The target was a tetratricopeptide repeat protein from Strongyloidea.

Target sequence: MENLEQLILDAGAAYSEGRYAEALECYEQAVVTKPDNAILFANYAAILLRLDRVEEALKNANHAITLDPKWAKGYYRRGEALRRLNDLLPAVVSLSEGVAVDPTNKIIVDALIDVSQEFFEEFPLERLENVGLDRNRFTLLTMVGQELATAGYNQGM

Starting minibinder sequence: SDKDKDKDKDKELAKLFKDVLIVAIKKFEEEKATGKPDDKKYKKYYSVMSQIIIFFKQKKMLNLLSKEVLQRVANTFKYLYYYFFLN

Backbone model:
């Protein structure tokens, strides 16, 4: 008779000590014991990411989302896996879905911004290396200010 | 046609980037409120926000952002201009 609570505790201890293969063995048993538990599959995905088994992590994160689409952490784990695969736009989509489910989750919100920055660094819409934080902020401020002036002069808005 | 497909893609991206923009604005406002802002976070939020605004400008979609959102972006850009310009 498997003790799920003990498996989780053993996995946590192994994980905190950097023994990720042992943590994985615990979760392999845990997900068999409770195959309908989204939390187990999301944590299993997290351990797989530590072991650089990214495609497997993605599968398990997707499964966690299927089991509980109202639980934000599944979307977070999927976003992490997609980020590692350099699938940055899908990662932004997944993390945005997680924020929509739980907009107060600071871990997912921070990850969304980080991956969005990575996406724009790889696919810049305009070269921003010298647009930076000096004079080109003034250009952006002017651009937005002109749009605000237009919106402000539209009656009934 | 390719034009219709491009417009549909742009509308899909606009919905996504609007959501990201709102999150970035909130993160900036929270960081400012700490009283001890992290310059790396400010640069990160500015980078994401500016790229999204450029997207909306290039696609002629700035009018799809609400007056409230545009005001918060303007406040953010104005504040960061003076914050980093005075360094």
């Amino acid at each position: 008779m498997e003790n799920l609570e003990q498996l989780i505790l053993d996995a946590g201890a192994a994980y905190s000590e950097g023994r990720y293969a042992e943590a994985l063995e615990c979760y392999e048993q845990a997900v068999v014991t409770k195959p309908d538990n989204a939390i187990l599959f999301a944590n299993y995905a997290a351990i797989l990411l530590r072991l650089d088994r990214v495609e497997e992590a993605l599968k398990n994160a997707n499964h966690a989302i299927t089991l509980d689409p109202k639980w934000a952490k599944g979307y977070y784990r999927r976003g992490e896996a997609l980020r590692r695969l350099n699938d940055l736009l899908p990662a932004v989509v997944s993390l945005s879905e997680g924020v929509a489910v739980d907009p107060t989750n600071k871990i997912i919100v921070d990850a969304l911004i980080d991956v969005s920055q990575e996406f724009f660094e790889e696919f810049p819409l305009e070269r921003l290396e010298n647009v930076g934080l000096d004079r080109n902020r003034f250009t952006l401020l002017t651009m937005v200010g002109q749009e605000l002036a237009t919106a402000g002069y539209n009656q009934g808005m | 046609s390719d034009k219709d497909k491009d417009k549909d893609k742009d509308k899909e991206l606009a919905k996504l980037f609007k959501d990201v923009l709102i999150v970035a604005i909130k993160k900036f406002e929270e960081e400012k409120a700490t009283g001890k802002p992290d310059d790396k976070k400010y640069k990160k939020y500015y980078s994401v926000m500016s790229q999204i605004i450029i997207f909306f400008k290039q696609k002629k979609m700035l009018n799809l952002l609400s007056k409230e959102v545009l005001q918060r972006v303007a406040n953010t850009f104005k504040y960061l201009y003076y914050y980093f310009f005075l360094n």

All structures and binding effects described here were computed, and only experiments could confirm them.

## Step 1: Leu16, Ala24 and Ile53

Tyrosine in place of the binder's Leu16, proline in place of Ala24 and alanine in place of Ile53 probably impaired binding severely, by prediction. Leu16 had rested against target Val92 and Val93, whereas the variant could not be placed reliably. Tyrosine may have crowded that patch, or proline disrupted helix 1. The starting design remained the current lead.

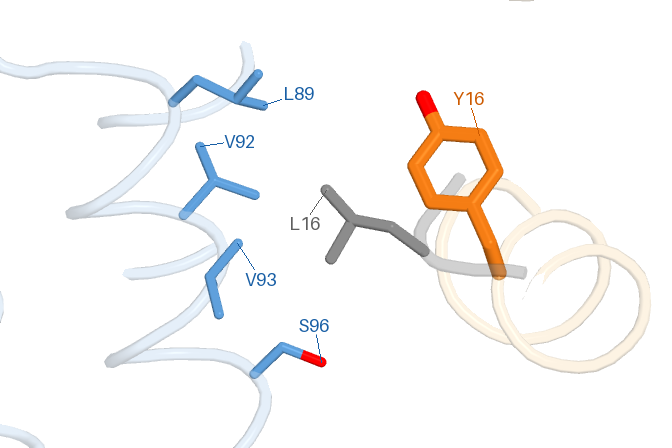
Tyrosine (orange) in place of Leu16 (gray), overlaid on the earlier pose, with target Leu89, Val92, Val93 and Ser96 (blue). Dashes in these pictures mark polar contacts in a single prediction; the description keeps to bonds found in a majority of the models.

## Step 2: Gln51

Versus the current lead, the variant with methionine in place of Gln51 was predicted to bind about equally well. Glutamine had contacted target Phe120 and hydrogen-bonded to the backbone of target Leu125. In a shifted pose, methionine lay against both, perhaps trading the bond for nonpolar contact of similar value. It was not kept.

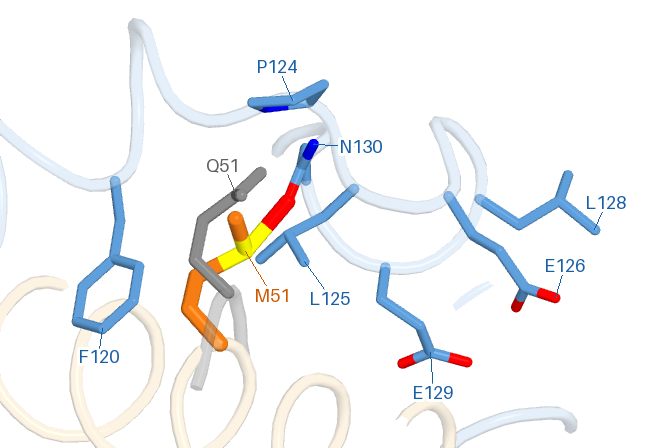
Methionine in place of Gln51, near target Phe120, Leu125 and Leu128.

## Step 3: Ile54 and Gln58

Due to lysine in place of Ile54 and asparagine in place of Gln58, the modelled interaction was badly undermined. Ile54 had nestled against target Leu128 and Leu140, while Gln58 only grazed the target. No dependable pose emerged, plausibly because a charge suited those leucines poorly. Both mutations were dropped.

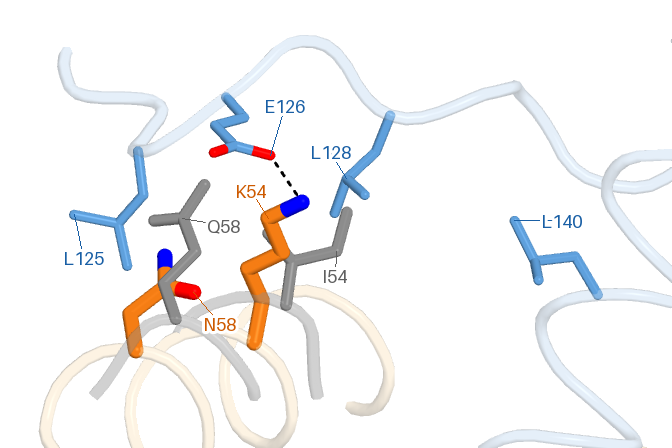
Lysine in place of Ile54 and asparagine in place of Gln58, with target Leu125, Glu126, Leu128 and Leu140.

## Step 4: Ser47 and Val48

Glycine in place of Ser47 with glutamate in place of Val48 was highly unfavorable for predicted binding. Val48 had sat against target Ser116 and Gln117, with Ser47 at the margin. The variant's placement was uncertain, and it was set aside. Glycine may have loosened helix 2, and burying glutamate could have been costly.

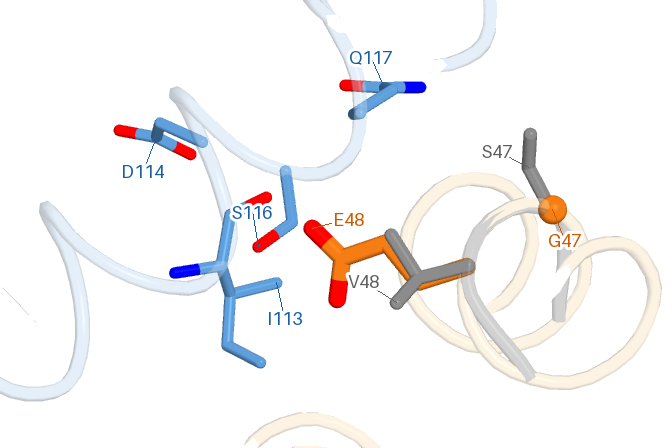
Glycine in place of Ser47 and glutamate in place of Val48, overlaid on the earlier pose near target Ser116 and Gln117.

## Step 5: Gln51 and Ile54

Of the current lead and a variant with glutamate in place of Gln51 and alanine in place of Ile54, the better predicted binder was the lead, which stayed. The variant had no trustworthy pose. Glutamate's side chain could not have donated a hydrogen bond to the backbone of target Leu125, and alanine was perhaps too short to cover target Leu128 and Leu140.

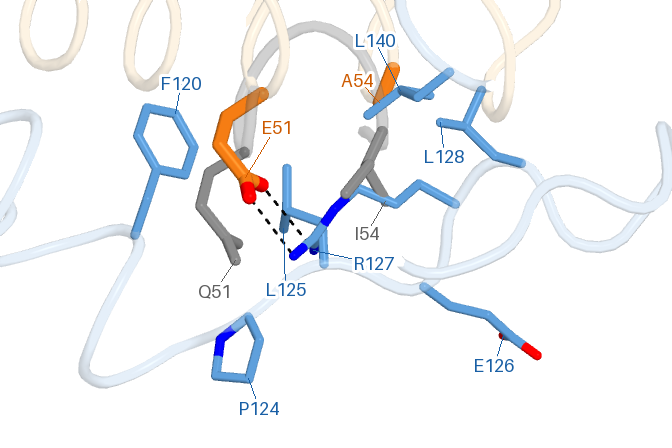
Glutamate in place of Gln51 and alanine in place of Ile54, with target Phe120, Leu125, Leu128 and Leu140.

## Step 6: Lys44

A variant with asparagine in place of Lys44 was built from the current lead and computed to be much the weaker binder. Lysine had stretched along target Ile113 and Gln117 and formed a salt bridge with Asp114. The variant lacked a credible pose and was discarded, suggesting that lysine's reach, charge or both mattered.

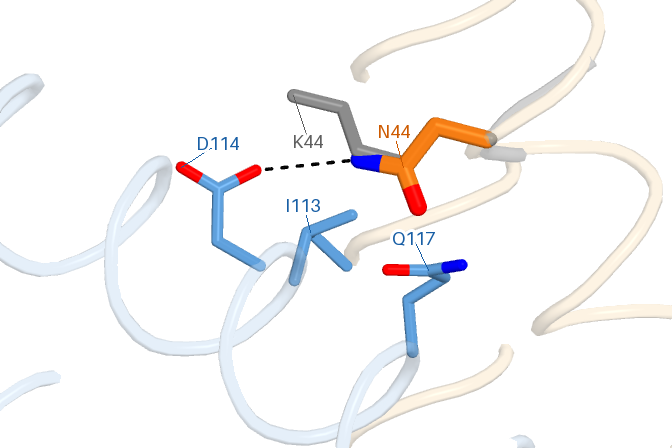
Asparagine in place of Lys44, with target Ile113, Asp114 and Gln117.

## Step 7: Leu16, Leu70 and Leu80

Isoleucine in place of Leu16, tyrosine in place of Leu70 and serine in place of Leu80 probably impaired binding, as modelled. Leu16 had met target Val92 and Val93, and Leu70 target Val144, Glu147 and Leu148; Leu80 had no consistent target partner. With the new pose unresolved, a poorer fit could not be distinguished from a destabilized binder. None was retained.

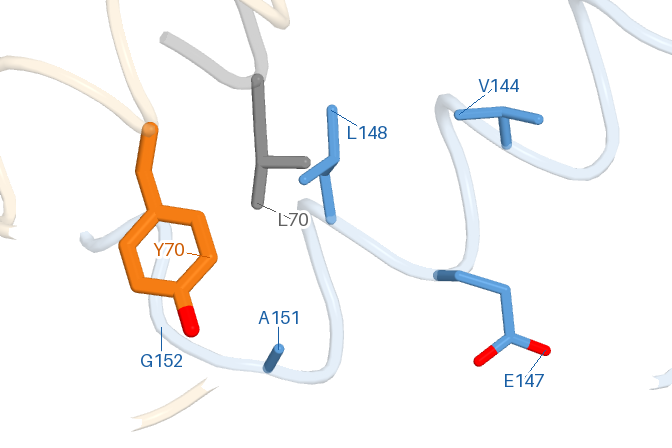
Tyrosine in place of Leu70, with target Val144, Glu147 and Leu148.

## Step 8: Val20

Versus the current lead, the variant with isoleucine in place of Val20 was predicted to bind better. Valine had leaned on target Leu112; the pose moved, and isoleucine met target Val92 instead. The extra carbon may have filled this hydrophobic space more fully. This variant became the current lead.

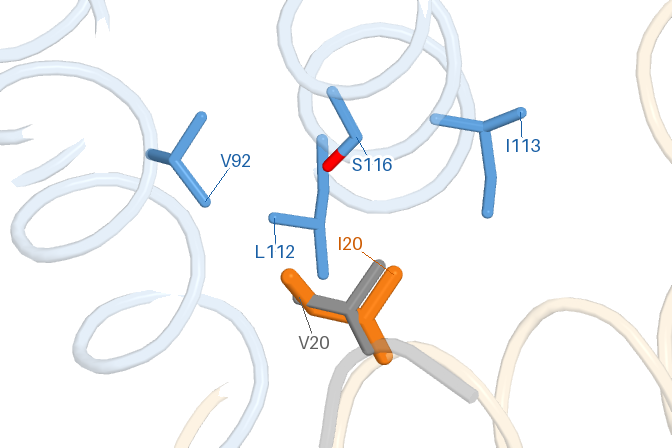
Isoleucine in place of Val20, with target Val92, Leu112, Ile113 and Ser116.

## Step 9: Leu16, Lys67 and Ala74

Due to alanine in place of Leu16, leucine in place of Lys67 and arginine in place of Ala74, the computed interaction was greatly weakened. Ala16 largely withdrew from target Val92 and Val93, and binder Phe17 lost target Phe119. Leu67 reached target Leu148 and Tyr153, and Arg74 target Leu141 and Leu148. Those gains apparently could not offset a looser helix 1 or a charge among leucines. The lead was unchanged.

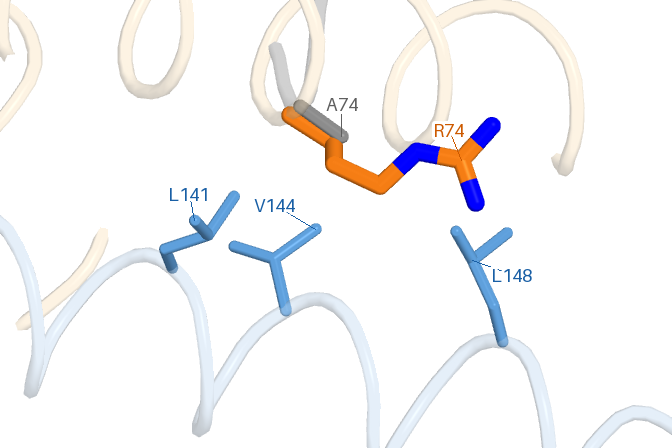
Arginine in place of Ala74, with target Leu141, Val144 and Leu148.

## Step 10: Phe84

Isoleucine in place of Phe84 was strongly unfavorable for predicted binding and was rejected. The variant could not be positioned with confidence. Phe84 had touched target Arg137 in the starting design but had no persistent target contact in the current lead, so the contacts did not explain the loss.

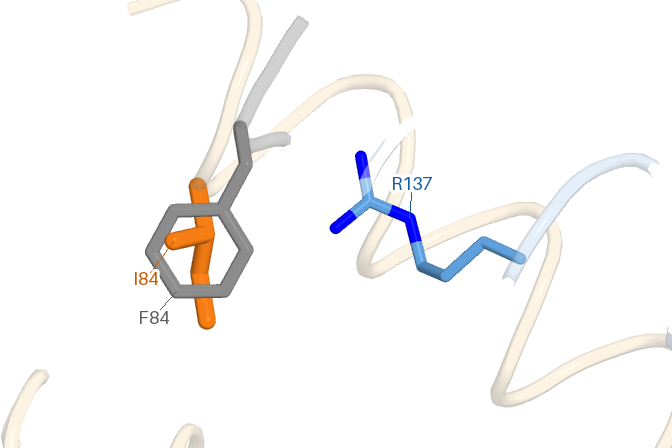
Isoleucine in place of Phe84, with target Arg137.

## Step 11: Leu62

Of the current lead and the variant with phenylalanine in place of Leu62, neither was clearly the better predicted binder. In the binder's loop, leucine had only brushed target Glu147, whereas the ring lay against Met143 and Glu147. Binder Gln71 also reached target Leu148. The added contact brought no evident benefit, and leucine stayed.

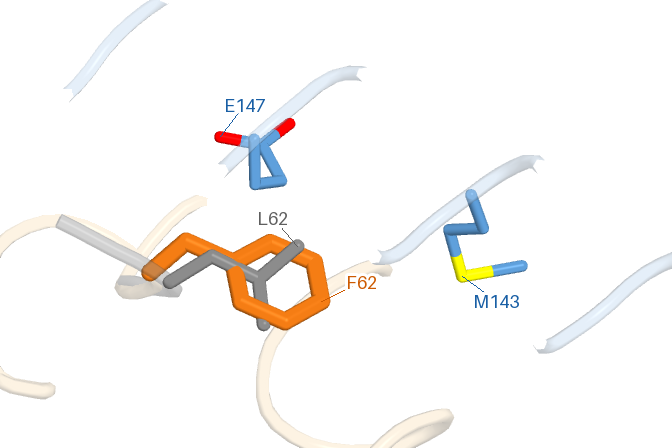
Phenylalanine in place of Leu62, with target Met143 and Glu147.

## Step 12: Lys27, Gln51 and Gln71

A variant with arginine in place of Lys27, phenylalanine in place of Gln51 and glutamate in place of Gln71 was built from the current lead and predicted to be the stronger binder. Phe51 gave up glutamine's hydrogen bond but settled among target Phe120, Phe123, Leu125 and Leu128, a hydrophobic cluster plausibly suited to a ring. Arg27 kept target Val109 and the salt bridge to Asp110, adding Ile113 and the like-charged Lys106. Glu71 gained contact with target Leu148. No mutation could be credited alone, and all three passed into the new lead.

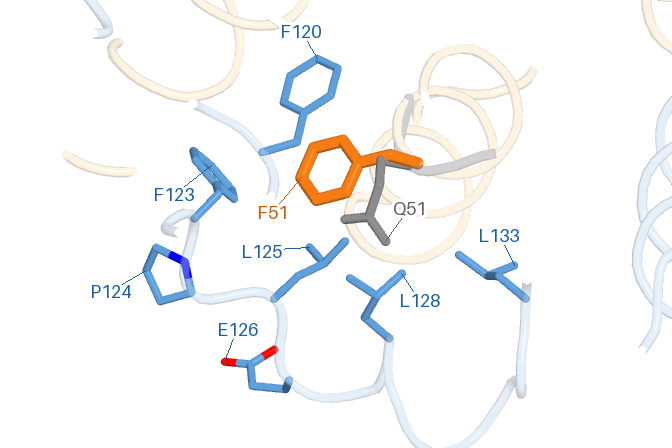
Phenylalanine in place of Gln51, with target Phe120, Phe123, Leu125 and Leu128.

## Step 13: Ile20 and Ala74

Methionine in place of Ile20 and leucine in place of Ala74 probably impaired binding greatly, according to the prediction. Ile20 had fitted against target Leu112 and Ser116, while Ala74 skimmed target Leu141, Val144 and Leu148. No reliable pose was found; either site may have lacked room for a longer side chain. Neither mutation was kept.

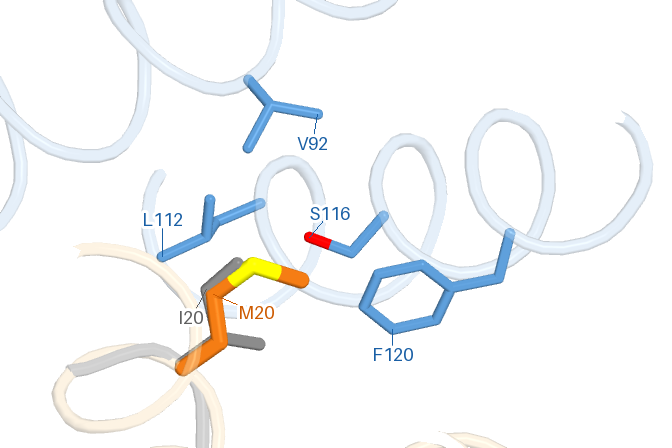
Methionine in place of Ile20, overlaid on the earlier pose with target Val92, Leu112, Ser116 and Phe120.

## Step 14: Phe17 and Phe77

Versus the current lead, the variant with leucine in place of Phe17 and proline in place of Phe77 was expected to bind worse. Leu17 held target Phe120 but lost Phe119. Pro77 surrendered the ring's contacts with target Leu140, Leu141 and Val144, and may have distorted helix 3. The pose changed, with binder Leu13 leaving target Leu89. The pair was dropped.

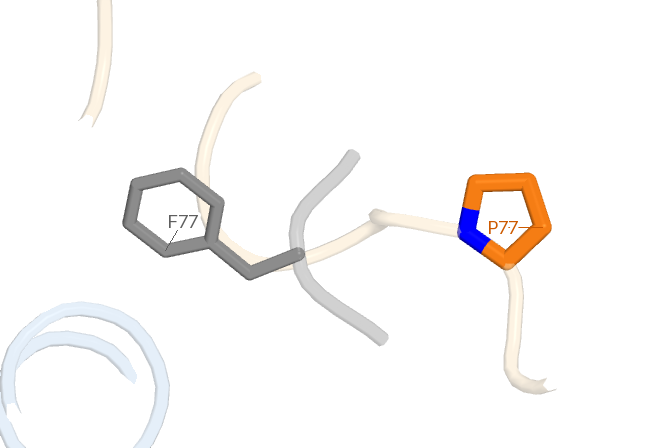
Proline in place of Phe77, with the old binder overlaid on the new pose and no target residue near enough to draw.

## Step 15: Lys44 and Ile54

Due to glutamine in place of Lys44 and glycine in place of Ile54, the modelled interaction was sharply undermined. Gln44 stayed on target Ile113 but exchanged the salt bridge for hydrogen bonds to Asp114 and Gln117. Gly54 forfeited isoleucine's close fit with target Leu128, Leu133 and Leu140, and the binder shifted. Lost charge and lost hydrophobic bulk could both have contributed. The lead stood.

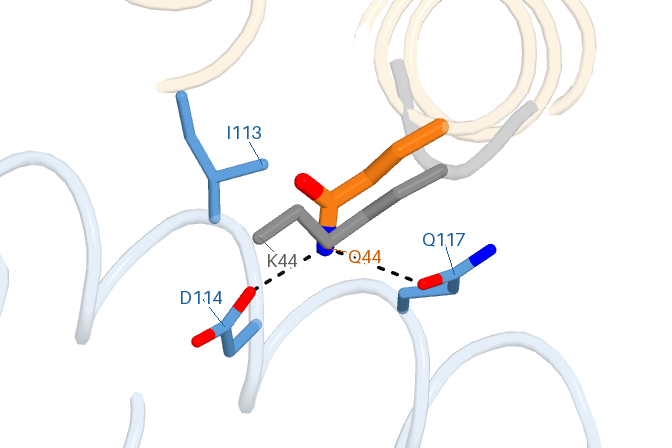
Glutamine in place of Lys44, with target Ile113, Asp114 and Gln117.

## Step 16: Lys57 and Tyr81

Glutamate in place of Lys57 with phenylalanine in place of Tyr81 was favorable for predicted binding. Binder position 57 kept target Met143 despite the charge reversal. Phe81 stayed against target Arg137 and exchanged Phe138 for Leu141, while binder Ser50 and Ile53 closed onto target Leu140. Removing the hydroxyl may have suited this largely nonpolar surface, although neither mutation was tested alone. The variant became the current lead.

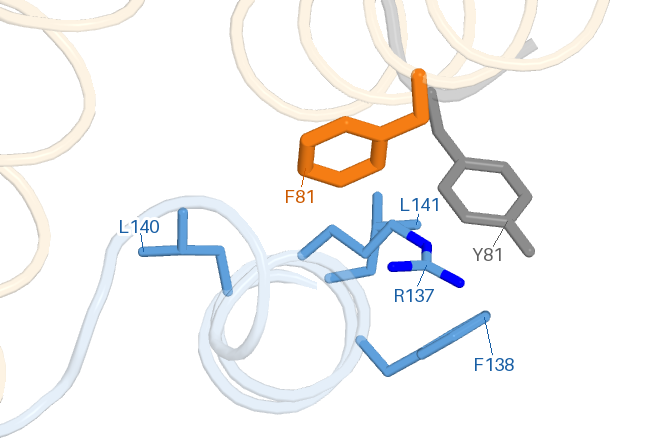
Phenylalanine in place of Tyr81, with target Arg137, Phe138, Leu140 and Leu141.

## Step 17: Leu62 and Lys78

Of the current lead and a variant with phenylalanine in place of Leu62 and serine in place of Lys78, the better computed binder was the lead, which was retained. Phe62 kept target Glu147 but lost Met143, and Ser78 scarcely reached target Leu141, where lysine had rested. Phe62 alone had been neutral in an earlier lead, tentatively implicating the shorter serine.

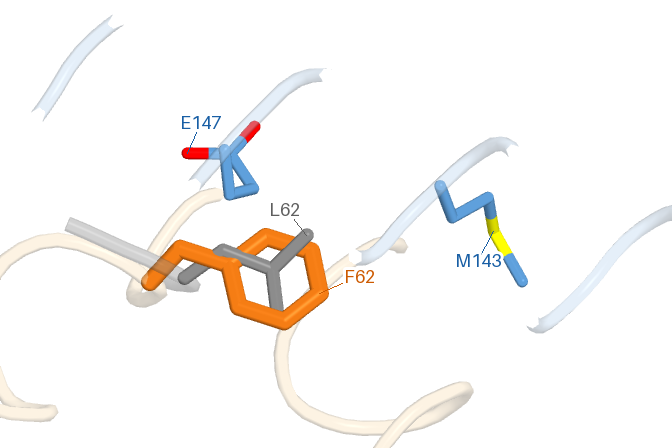
Phenylalanine in place of Leu62, beside target Met143 and Glu147.

## The resulting design

The best design came from step 16 and was predicted to bind far better than the start, with a confidently modelled interface. It carried Ile20, Arg27, Phe51, Glu57, Glu71 and Phe81.

Final sequence: SDKDKDKDKDKELAKLFKDILIVAIKRFEEEKATGKPDDKKYKKYYSVMSFIIIFFEQKKMLNLLSKEVLERVANTFKYLFYYFFLN

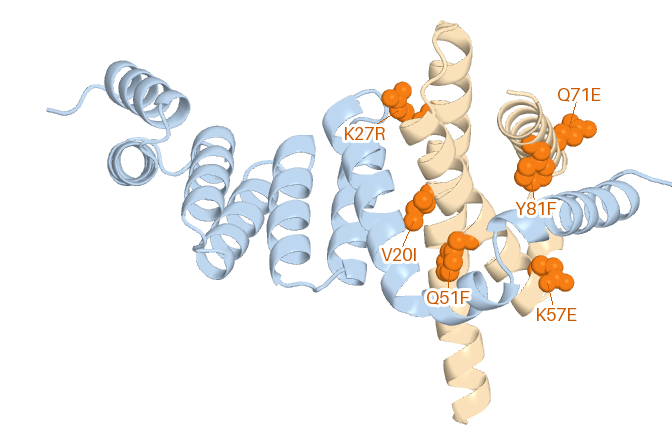
The whole final complex, with the target pale blue, the binder pale orange and side chains differing from the start as orange spheres.

## What the predictions favored

On binder helix 1, the predictions favored closely sized hydrophobic residues: Leu16 against target Val92 and Val93, Phe17 against target Phe119 and Phe120, and Ile20 against target Leu112 and Ser116. Isoleucine at 20 was the only gain traced to a single mutation. Long, positive side chains at binder positions 27 and 44 paired with target Asp110 and Asp114.

On helices 2 and 3, they favored nonpolar bulk: Phe51 against target Phe120 and Phe123, Ile54 against target Leu128 and Leu140, and Leu70, Phe77 and Phe81 along the target surface from Arg137 to Leu148. Phe51 and Phe81, like Arg27, Glu57 and Glu71, were supported only in combination. Binder Phe84 was worth keeping despite lacking a stable contact.

The predictions argued against replacing binder Lys44 with a neutral amide. Less certainly, since the mutations came in groups, they also disfavored proline or glycine within helices, charge at binder positions 48 or 54, small residues at 54, large ones at 74, and replacing Leu16. Extra contact alone did not reliably improve predicted binding.